# Shaping an antibody against acylphosphatase

The binder covers a helix and a neighbouring strand on an acylphosphatase from Lachnospiraceae, a surface that mixes hydrophobic side chains, charged groups and accessible backbone. The binder is an antibody Fv. All structures and binding effects described here are computed, and none is measured.

Target sequence: MNKKIRRRFCFKGHVQGVGFRYKTYYLAQKYNVTGWVQNEFDGSVTSEVQGDEVSVDLILQALFNDRYIRIDDMETKALPLEENERGFAMRN

Starting Fv: VH: QVQLVESGGGLVKPGGSLRLSCAASGFDTDLFPMTWIRQAPGQGLEWVSYITPDGDRKYYADSVKGRFTISRDNAKNSLFLQMNSLRVEDTAVYYCARPRLVDMRLVWGQGTTVTVSS VL: DIQMTQSPSSLSASVGDRVTITCRASQSIGNNLNWYQQKPGKAPKLLIYAGSSIASGVPSRFSGSGSGTDFTLTISSLQPEDFATYYCQQAYIYFPWTFGQGTRLEIK

This is the structural model for those sequences.
Amino acid sequence: MNKKIRRRFCFKGHVQGVGFRYKTYYLAQKYNVTGWVQNEFDGSVTSEVQGDEVSVDLILQALFNDRYIRIDDMETKALPLEENERGFAMRN
Amino acid sequence: QVQLVESGGGLVKPGGSLRLSCAASGFDTDLFPMTWIRQAPGQGLEWVSYITPDGDRKYYADSVKGRFTISRDNAKNSLFLQMNSLRVEDTAVYYCARPRLVDMRLVWGQGTTVTVSS
Amino acid sequence: DIQMTQSPSSLSASVGDRVTITCRASQSIGNNLNWYQQKPGKAPKLLIYAGSSIASGVPSRFSGSGSGTDFTLTISSLQPEDFATYYCQQAYIYFPWTFGQGTRLEIK
């Protein structure tokens, strides 16, 4: 039985201008997770992802595996579930 | 059942080289990153190196950069650590471990012992 | 980098005692902390993850608490098999991975 979780991530490295937000959106659809992803002015990418623990882990693995995305570091924060959240948004 | 079995440890003189191996089973190895963590005699745990699932990205602790190389062969479910220019302070039990990215929790192997001594 | 400082470095206690081990992070890490038990000659074993979540198969006498910078592992009634060294691990920044220096628990 997979535990449902919500996490905020901050990705640092060569993560903007490389399709990061589009790939995260695609992966969210594939694994049926909700949340959002957003570029930050400092060049990082921030995302909140909610879904089963295995699906969230698979999304992270796919992002680390991408040939064009270079993740130099990542910060995580566990968050409370958002009971009414639907879909996954690319934010500007 | 996840299993990680390290091998290749031994006694080596300073300046020498050694290659460690880790045989992984019980999970899809190409879906997970892998890491090496070491423990010097009577000391705590020190992270050594990390490799992405496809093997394209590699990260090293400052203490081993330029001397150690992590690699993997997913077809053989194997992780490797090539250790060159070994120093006495590299003496440790070396653990292969599989992290979960979501919370960094580790599944550990049994360890293999490296002794660097003249 | 995040430094993790455990205290005490070692302690002795009797079977049945309540034991508390602490871990302090050099900056706030939320609840992103794991605890491991390591017995002599063995690999570390996960006890607690995400600050207070108990790993599968771990006895209920083990509990984790805290958030931010200060974390506690508690053994409510010490058993003979709990002789081990205990390590905390920050789970907030991925590179470099850092651990506490360990707490060695001896049974009187």

Binder residues carry H: for the heavy chain or L: for the light chain, and target residues have no prefix. Numbering is sequential along each chain.

At the start, the heavy-chain loops meet the helix from Glu53 to Asn65, while CDR-L3 lies along the strand from Asp73 to Thr76. Each step changes the parent sequence, meaning the best design so far, and is compared with it.

## Step 1

Does changing H:Leu101 to Lys gain or lose affinity?

Prediction: It loses a great deal, and the parent sequence stays.

In CDR-H3, the leucine rests against Leu60, Gln61 and Phe64 while its backbone hydrogen-bonds to Asp57. The lysine variant has no reliable modelled placement, plausibly because burying a charge in this largely hydrophobic patch is costly.

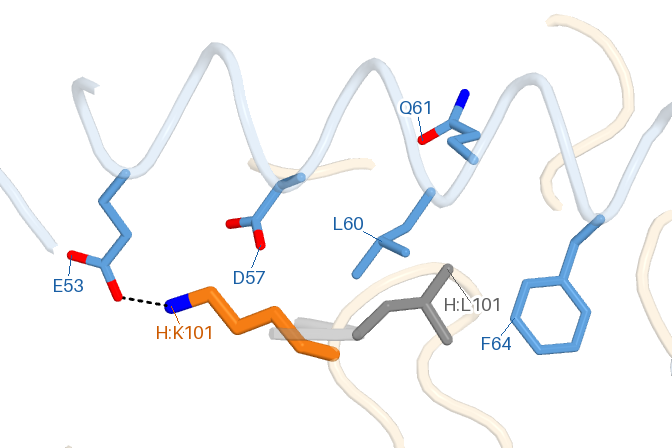
H:Leu101 to Lys, with the old side chain gray, the new one orange, and target residues including Leu60, Gln61 and Phe64 blue. Each close-up shows one of several predicted models, with close polar atoms joined by dashes; the description keeps to bonds found in a majority of the models.

## Step 2

Would H:Arg105 to Lys, L:Asn32 to Asp and L:Tyr94 to Thr alter binding?

Prediction: No, it is essentially unchanged, and the changes are set aside.

H:Arg105's salt bridge to Glu53 disappears, as do L:Asn32's hydrogen bonds to Arg7 and Thr76 and L:Tyr94's contacts with Asp73 and Met74. The binder shifts, bringing H:Phe32 against Leu58 and H:Arg100 against Glu53 and Asp57, which may compensate.

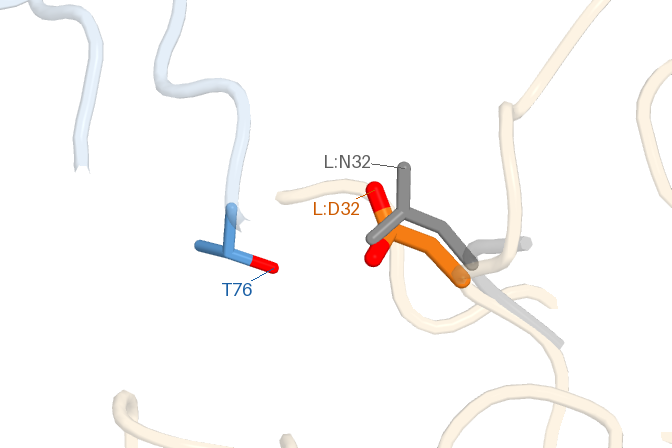
L:Asn32 to Asp near Thr76, with the old binder laid onto the new pose.

## Step 3

With H:Leu31 changed to Ile and H:Arg57 to Phe, would binding strengthen?

Prediction: No, it would weaken sharply, so neither is kept.

H:Leu31 bonds to Gln61 through its backbone, while H:Arg57 bonds to the Ile69 backbone and lies against Arg70. The variant cannot be placed with confidence. Phenylalanine lacks arginine's hydrogen-bond donors, although either change could be responsible.

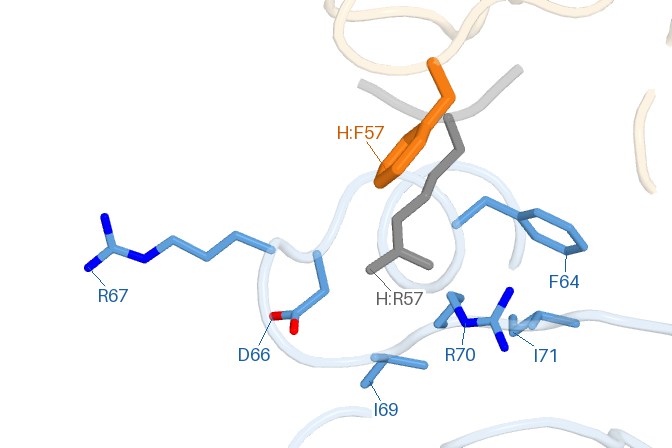
H:Arg57 to Phe beside Arg67, Ile69 and Arg70.

## Step 4

Is L:Phe95 to Trp likely to reinforce the interaction?

Prediction: No, it likely undermines it, and phenylalanine stays.

This CDR-L3 position loses its backbone hydrogen bond to Asp73. H:Tyr59 also lets go of Ile71 and Asp72, and L:Tyr92 loses its backbone pairing with Thr76. The larger ring may disturb the fit along the strand.

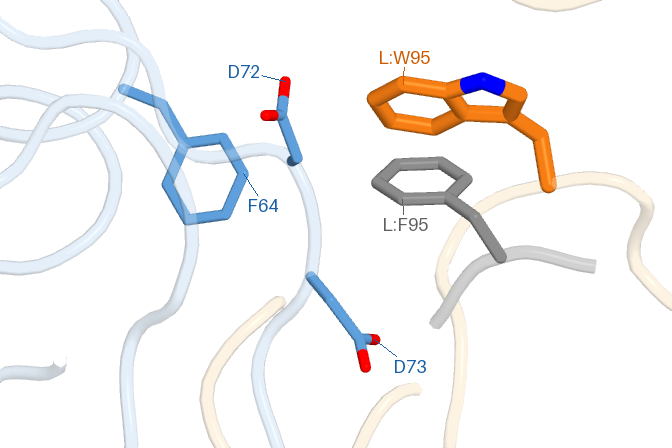
L:Phe95 to Trp with Phe64, Asp72 and Asp73.

## Step 5

In which direction do H:Val102 to Ala and H:Arg105 to Tyr push binding?

Prediction: Steeply downward, and both are dropped.

H:Val102 nestles against Arg7 and Val56, and H:Arg105 pairs with Glu53. No dependable pose emerges for the variant. Alanine would fill less space and tyrosine carries no positive charge, but their effects cannot be separated here.

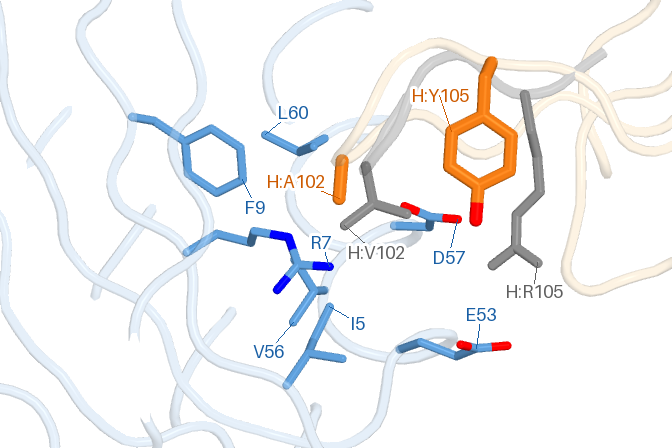
H:Val102 to Ala and H:Arg105 to Tyr near Arg7, Glu53 and Val56.

## Step 6

Do H:Arg57 to Asn, H:Arg105 to Tyr and L:Tyr94 to Thr improve binding?

Prediction: No, it is far worse, and the parent sequence stands.

The original residues engage Ile69 and Arg70, Glu53, and Asp73 and Met74, respectively. The variant's placement is uncertain, perhaps because separate parts of the interface lose support at once.

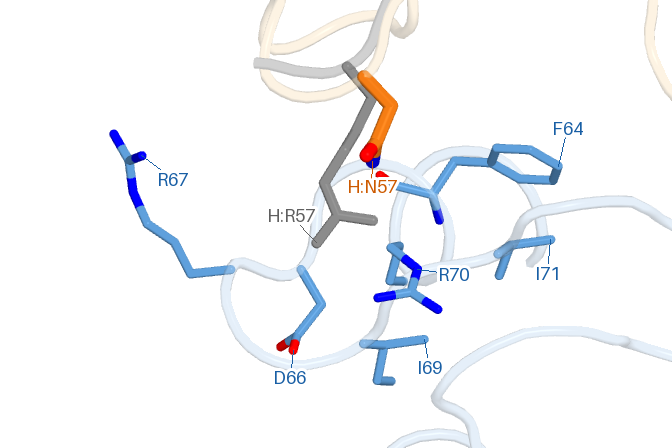
H:Arg57 to Asn near Ile69 and Arg70, with the variant laid onto the earlier pose.

## Step 7

Is affinity gained or lost with H:Leu101 to Lys and L:Ser53 to Arg?

Prediction: Much is lost, and the pair is discarded.

L:Ser53, in CDR-L2, only grazes Lys3, whereas H:Leu101 sits on the Leu60 and Phe64 patch. No convincing complex forms in the model. Given step 1, the lysine alone could account for this.

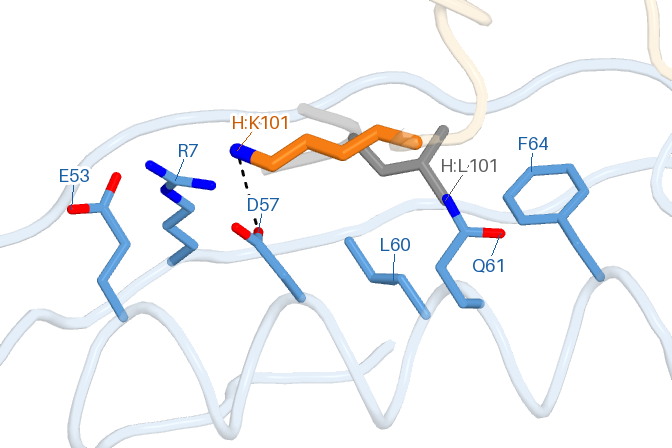
H:Leu101 to Lys among Asp57, Leu60, Gln61 and Phe64.

## Step 8

Would H:Asp54 to Asn and L:Asn31 to Tyr make the Fv bind any differently?

Prediction: No, it binds about as before, and neither is adopted.

H:Asn54 keeps the aspartate's contacts with Asn65 and adds a hydrogen bond to that residue's backbone, without evident benefit in this pairing. L:Tyr31 only brushes Ala78, like the asparagine it replaces.

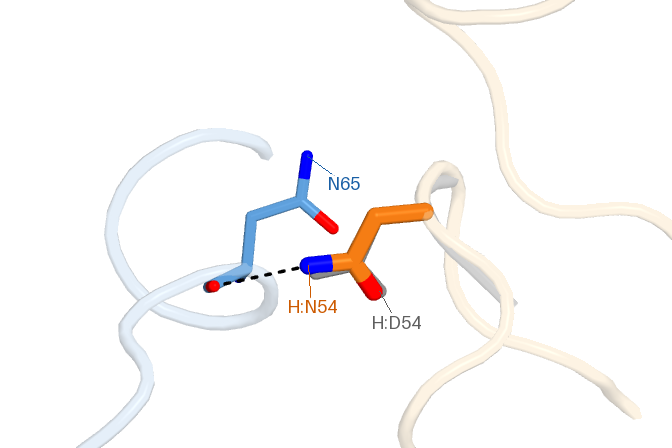
H:Asp54 to Asn beside Asn65.

## Step 9

If the binder carried H:Pro53 to Gly, would binding get stronger?

Prediction: Yes, it would, and this becomes the parent sequence.

The CDR-H2 proline leans on Asn65, whereas glycine hydrogen-bonds to it through the backbone. Removing the ring frees a backbone NH and lets the loop flex, which may suit this polar partner. Elsewhere, L:Tyr49 gains a hydrogen bond to Lys3.

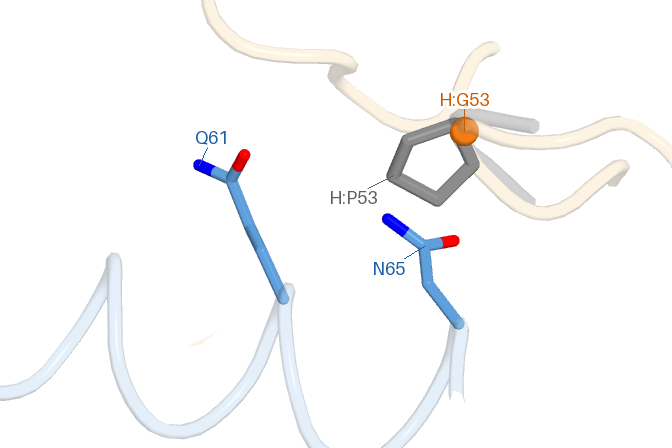
H:Pro53 to Gly with Gln61 and Asn65.

## Step 10

Are H:Arg98 to Asn, L:Asn32 to Leu and L:Ile93 to Leu likely to reinforce binding?

Prediction: No, they likely weaken it, and none is kept.

L:Leu32 cannot make the asparagine's hydrogen bonds to Arg7 and Thr76, and H:Asn98 gives up a marginal contact with Gln61. The binder shifts, and L:Leu93 reaches Phe64, but H:Gly53 and H:Asp54 lose their bonds to Asn65. The new packing apparently fails to repay those losses.

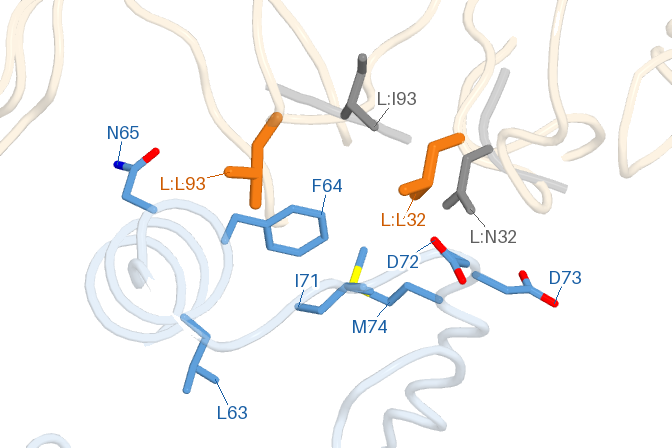
L:Asn32 to Leu and L:Ile93 to Leu near Phe64, Asp73 and Met74, with the old binder laid onto the new pose.

## Step 11

Which way do H:Thr52 to Asn and L:Tyr94 to Leu move binding?

Prediction: Upward, and both join the parent sequence.

H:Asn52 trades threonine's packing against Phe64 for hydrogen bonds to the Phe64 backbone and Asn65. L:Leu94 leaves Thr76 and reaches Phe64, retaining the contacts with Asp73 and Met74. H:Phe32 also settles against Gln61. The changes may be complementary, with leucine taking over the hydrophobic contact, but neither is tested alone.

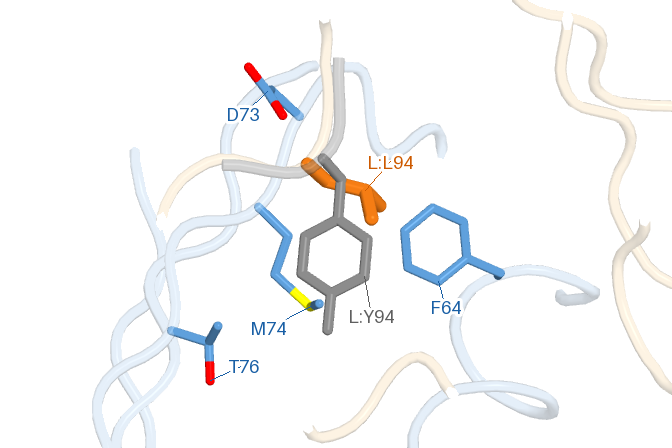
L:Tyr94 to Leu with Phe64, Asp73, Met74 and Thr76.

## Step 12

Do H:Leu31 to Phe, H:Leu101 to Phe and L:Phe95 to Tyr make the Fv bind better?

Prediction: No, it binds far worse, and all are dropped.

In the parent sequence, H:Leu31 only skims the helix, H:Leu101 fits against Leu60, Gln61 and Phe64, and L:Phe95 holds Asp73. The variant finds no trustworthy pose. Each change adds bulk, so crowding is a possible cause.

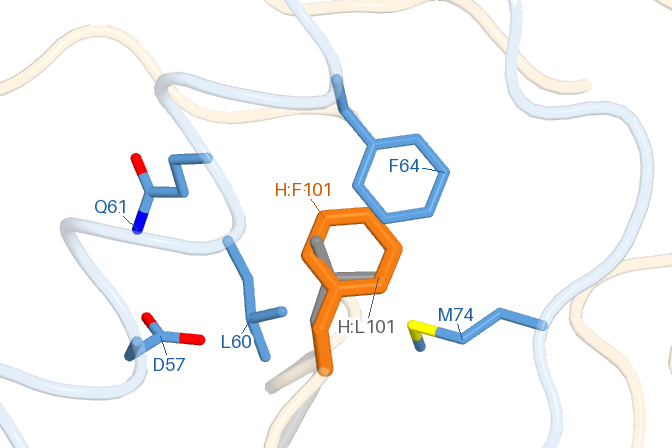
H:Leu101 to Phe near Leu60, Phe64 and Met74.

## Step 13

Does the current parent sequence gain or lose affinity with H:Leu101 to Lys?

Prediction: It loses heavily, so leucine remains.

Here lysine keeps the leucine's contacts with Asp57, Leu60, Gln61 and Phe64. Some packing appears elsewhere, but H:Asp54 releases Asn65 and H:Tyr59 leaves Asp72. Touching the same neighbours is probably not enough when a charged group must shed water to do so.

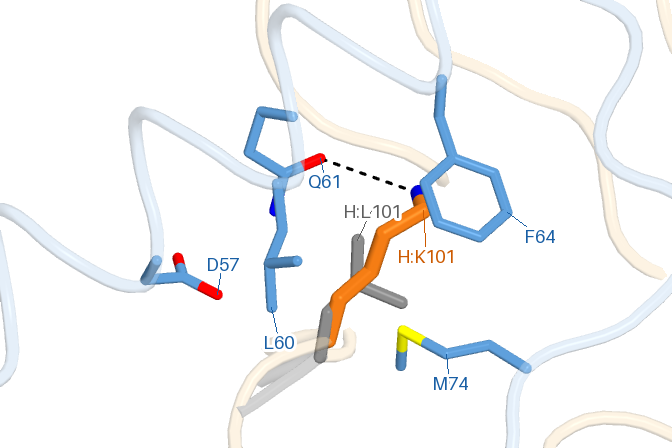
H:Leu101 to Lys with Leu60, Gln61, Phe64 and Met74.

## Step 14

Would binding differ with H:Phe32 to Leu and L:Phe95 to Tyr?

Prediction: Yes, it would be much weaker, and neither is retained.

H:Leu32 loses the ring's contact with Gln61 and scarcely reaches Phe64, while L:Tyr95 loses Asp73 and only grazes Asp72. Hydrogen bonds from H:Asn52 to Phe64 and H:Gly53 to Asn65 also go, suggesting a poorer fit on both helix and strand.

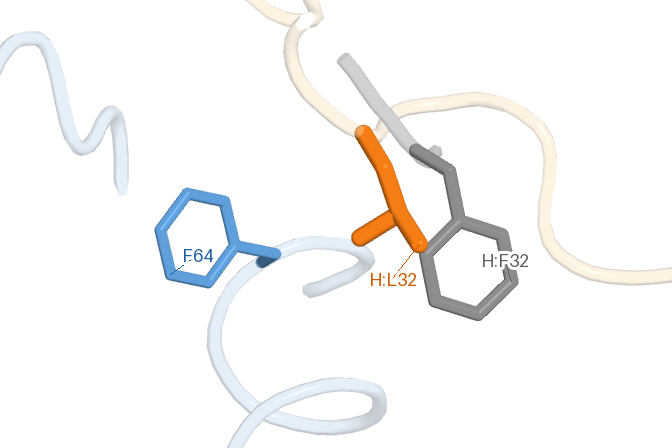
H:Phe32 to Leu near Phe64, with the old binder laid onto the new pose.

## Step 15

Would binding strengthen if the Fv carried L:Ala91 to Leu and L:Phe95 to Trp?

Prediction: No, it would weaken greatly, and the parent sequence holds.

L:Ala91 lightly touches Arg7 and Thr76, and L:Phe95 engages Asp73, but neither replacement makes a lasting contact. H:Val102 also loses Arg7. Extra bulk may distort CDR-L3, consistent with step 4.

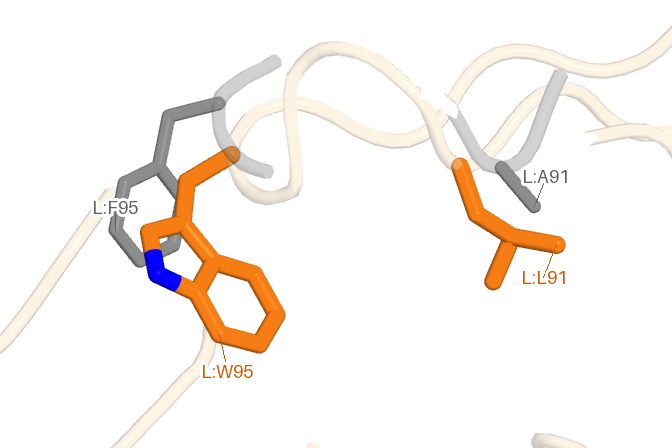
L:Phe95 to Trp and L:Ala91 to Leu, with no target residue close enough to draw.

## Step 16

Is the interaction likely to be reinforced by L:Tyr49 to Gln and L:Phe95 to Tyr?

Prediction: No, it is likely undermined, and both are set aside.

Framework residue L:Gln49 finds a hydrogen bond to Glu53, and L:Tyr95 bonds to the Asp72 backbone instead of Asp73. Meanwhile, H:Asn52 loses its bond to Phe64 and H:Asp54 leaves Asn65, which may outweigh the gains.

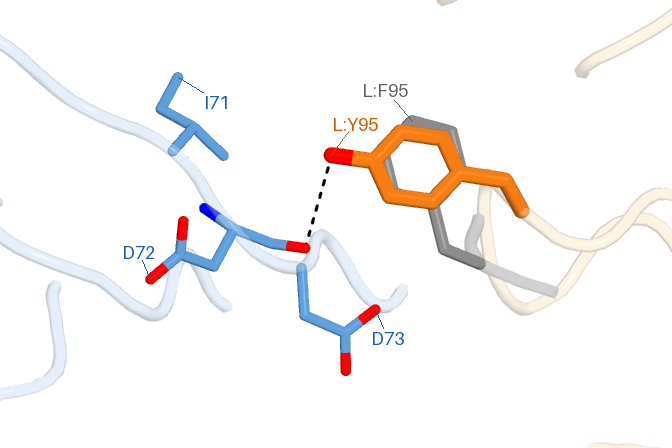
L:Phe95 to Tyr beside Ile71, Asp72 and Asp73.

## Step 17

In which direction do H:Phe32 to Tyr, H:Pro33 to Val and H:Asp54 to Asn push binding?

Prediction: Upward, and all are carried forward.

H:Tyr32 keeps a ring against Gln61, H:Val33 replaces proline's packing there with a backbone hydrogen bond, and H:Asn54 adds a bond to the Asn65 backbone. The backbones of H:Asp30 and H:Pro99 also engage Asn65 and Gln61, respectively. Replacing proline may help as in step 9, although no change is isolated.

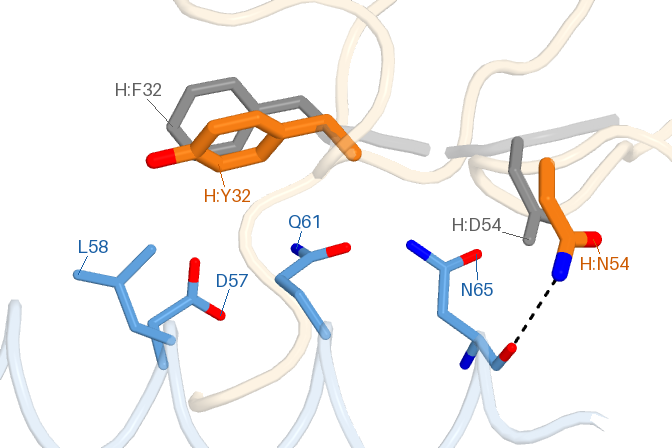
H:Phe32 to Tyr and H:Asp54 to Asn near Gln61 and Asn65.

## The resulting design

Best sequence overall: VH: QVQLVESGGGLVKPGGSLRLSCAASGFDTDLYVMTWIRQAPGQGLEWVSYINGNGDRKYYADSVKGRFTISRDNAKNSLFLQMNSLRVEDTAVYYCARPRLVDMRLVWGQGTTVTVSS VL: DIQMTQSPSSLSASVGDRVTITCRASQSIGNNLNWYQQKPGKAPKLLIYAGSSIASGVPSRFSGSGSGTDFTLTISSLQPEDFATYYCQQAYILFPWTFGQGTRLEIK

This design carries H:Phe32 to Tyr, H:Pro33 to Val, H:Thr52 to Asn, H:Pro53 to Gly, H:Asp54 to Asn and L:Tyr94 to Leu. It is predicted to bind far better than the starting Fv, with a confidently modelled interface.

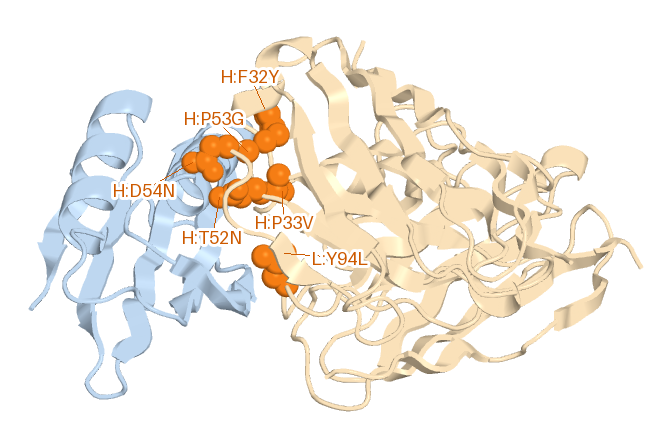
The whole final complex, with the target pale blue, the binder pale orange and side chains that differ from the start as orange spheres.

## What this target wants

The predictions favor medium-sized hydrophobic side chains at the centre: H:Leu101 against Leu60 and Phe64, H:Val102 against Val56, and L:Leu94 against Phe64. Around Gln61 and Asn65, they favor backbone hydrogen bonding from H:Gly53 and H:Val33, amides at H:Asn52 and H:Asn54, and an aromatic ring at H:Tyr32. Of the adopted changes, only the glycine is tested alone.

Along the strand, the favored design keeps backbone bonds from L:Tyr92, L:Leu94 and L:Phe95, supported by the polar L:Asn32. It also retains H:Arg57 beside Arg70, and H:Arg100 and H:Arg105 opposite Glu53.

The predictions argue most clearly against lysine in place of H:Leu101 and tryptophan in place of L:Phe95. Tyrosine for L:Phe95 or H:Arg105, and replacements of H:Arg57, also fare poorly, though always alongside other changes.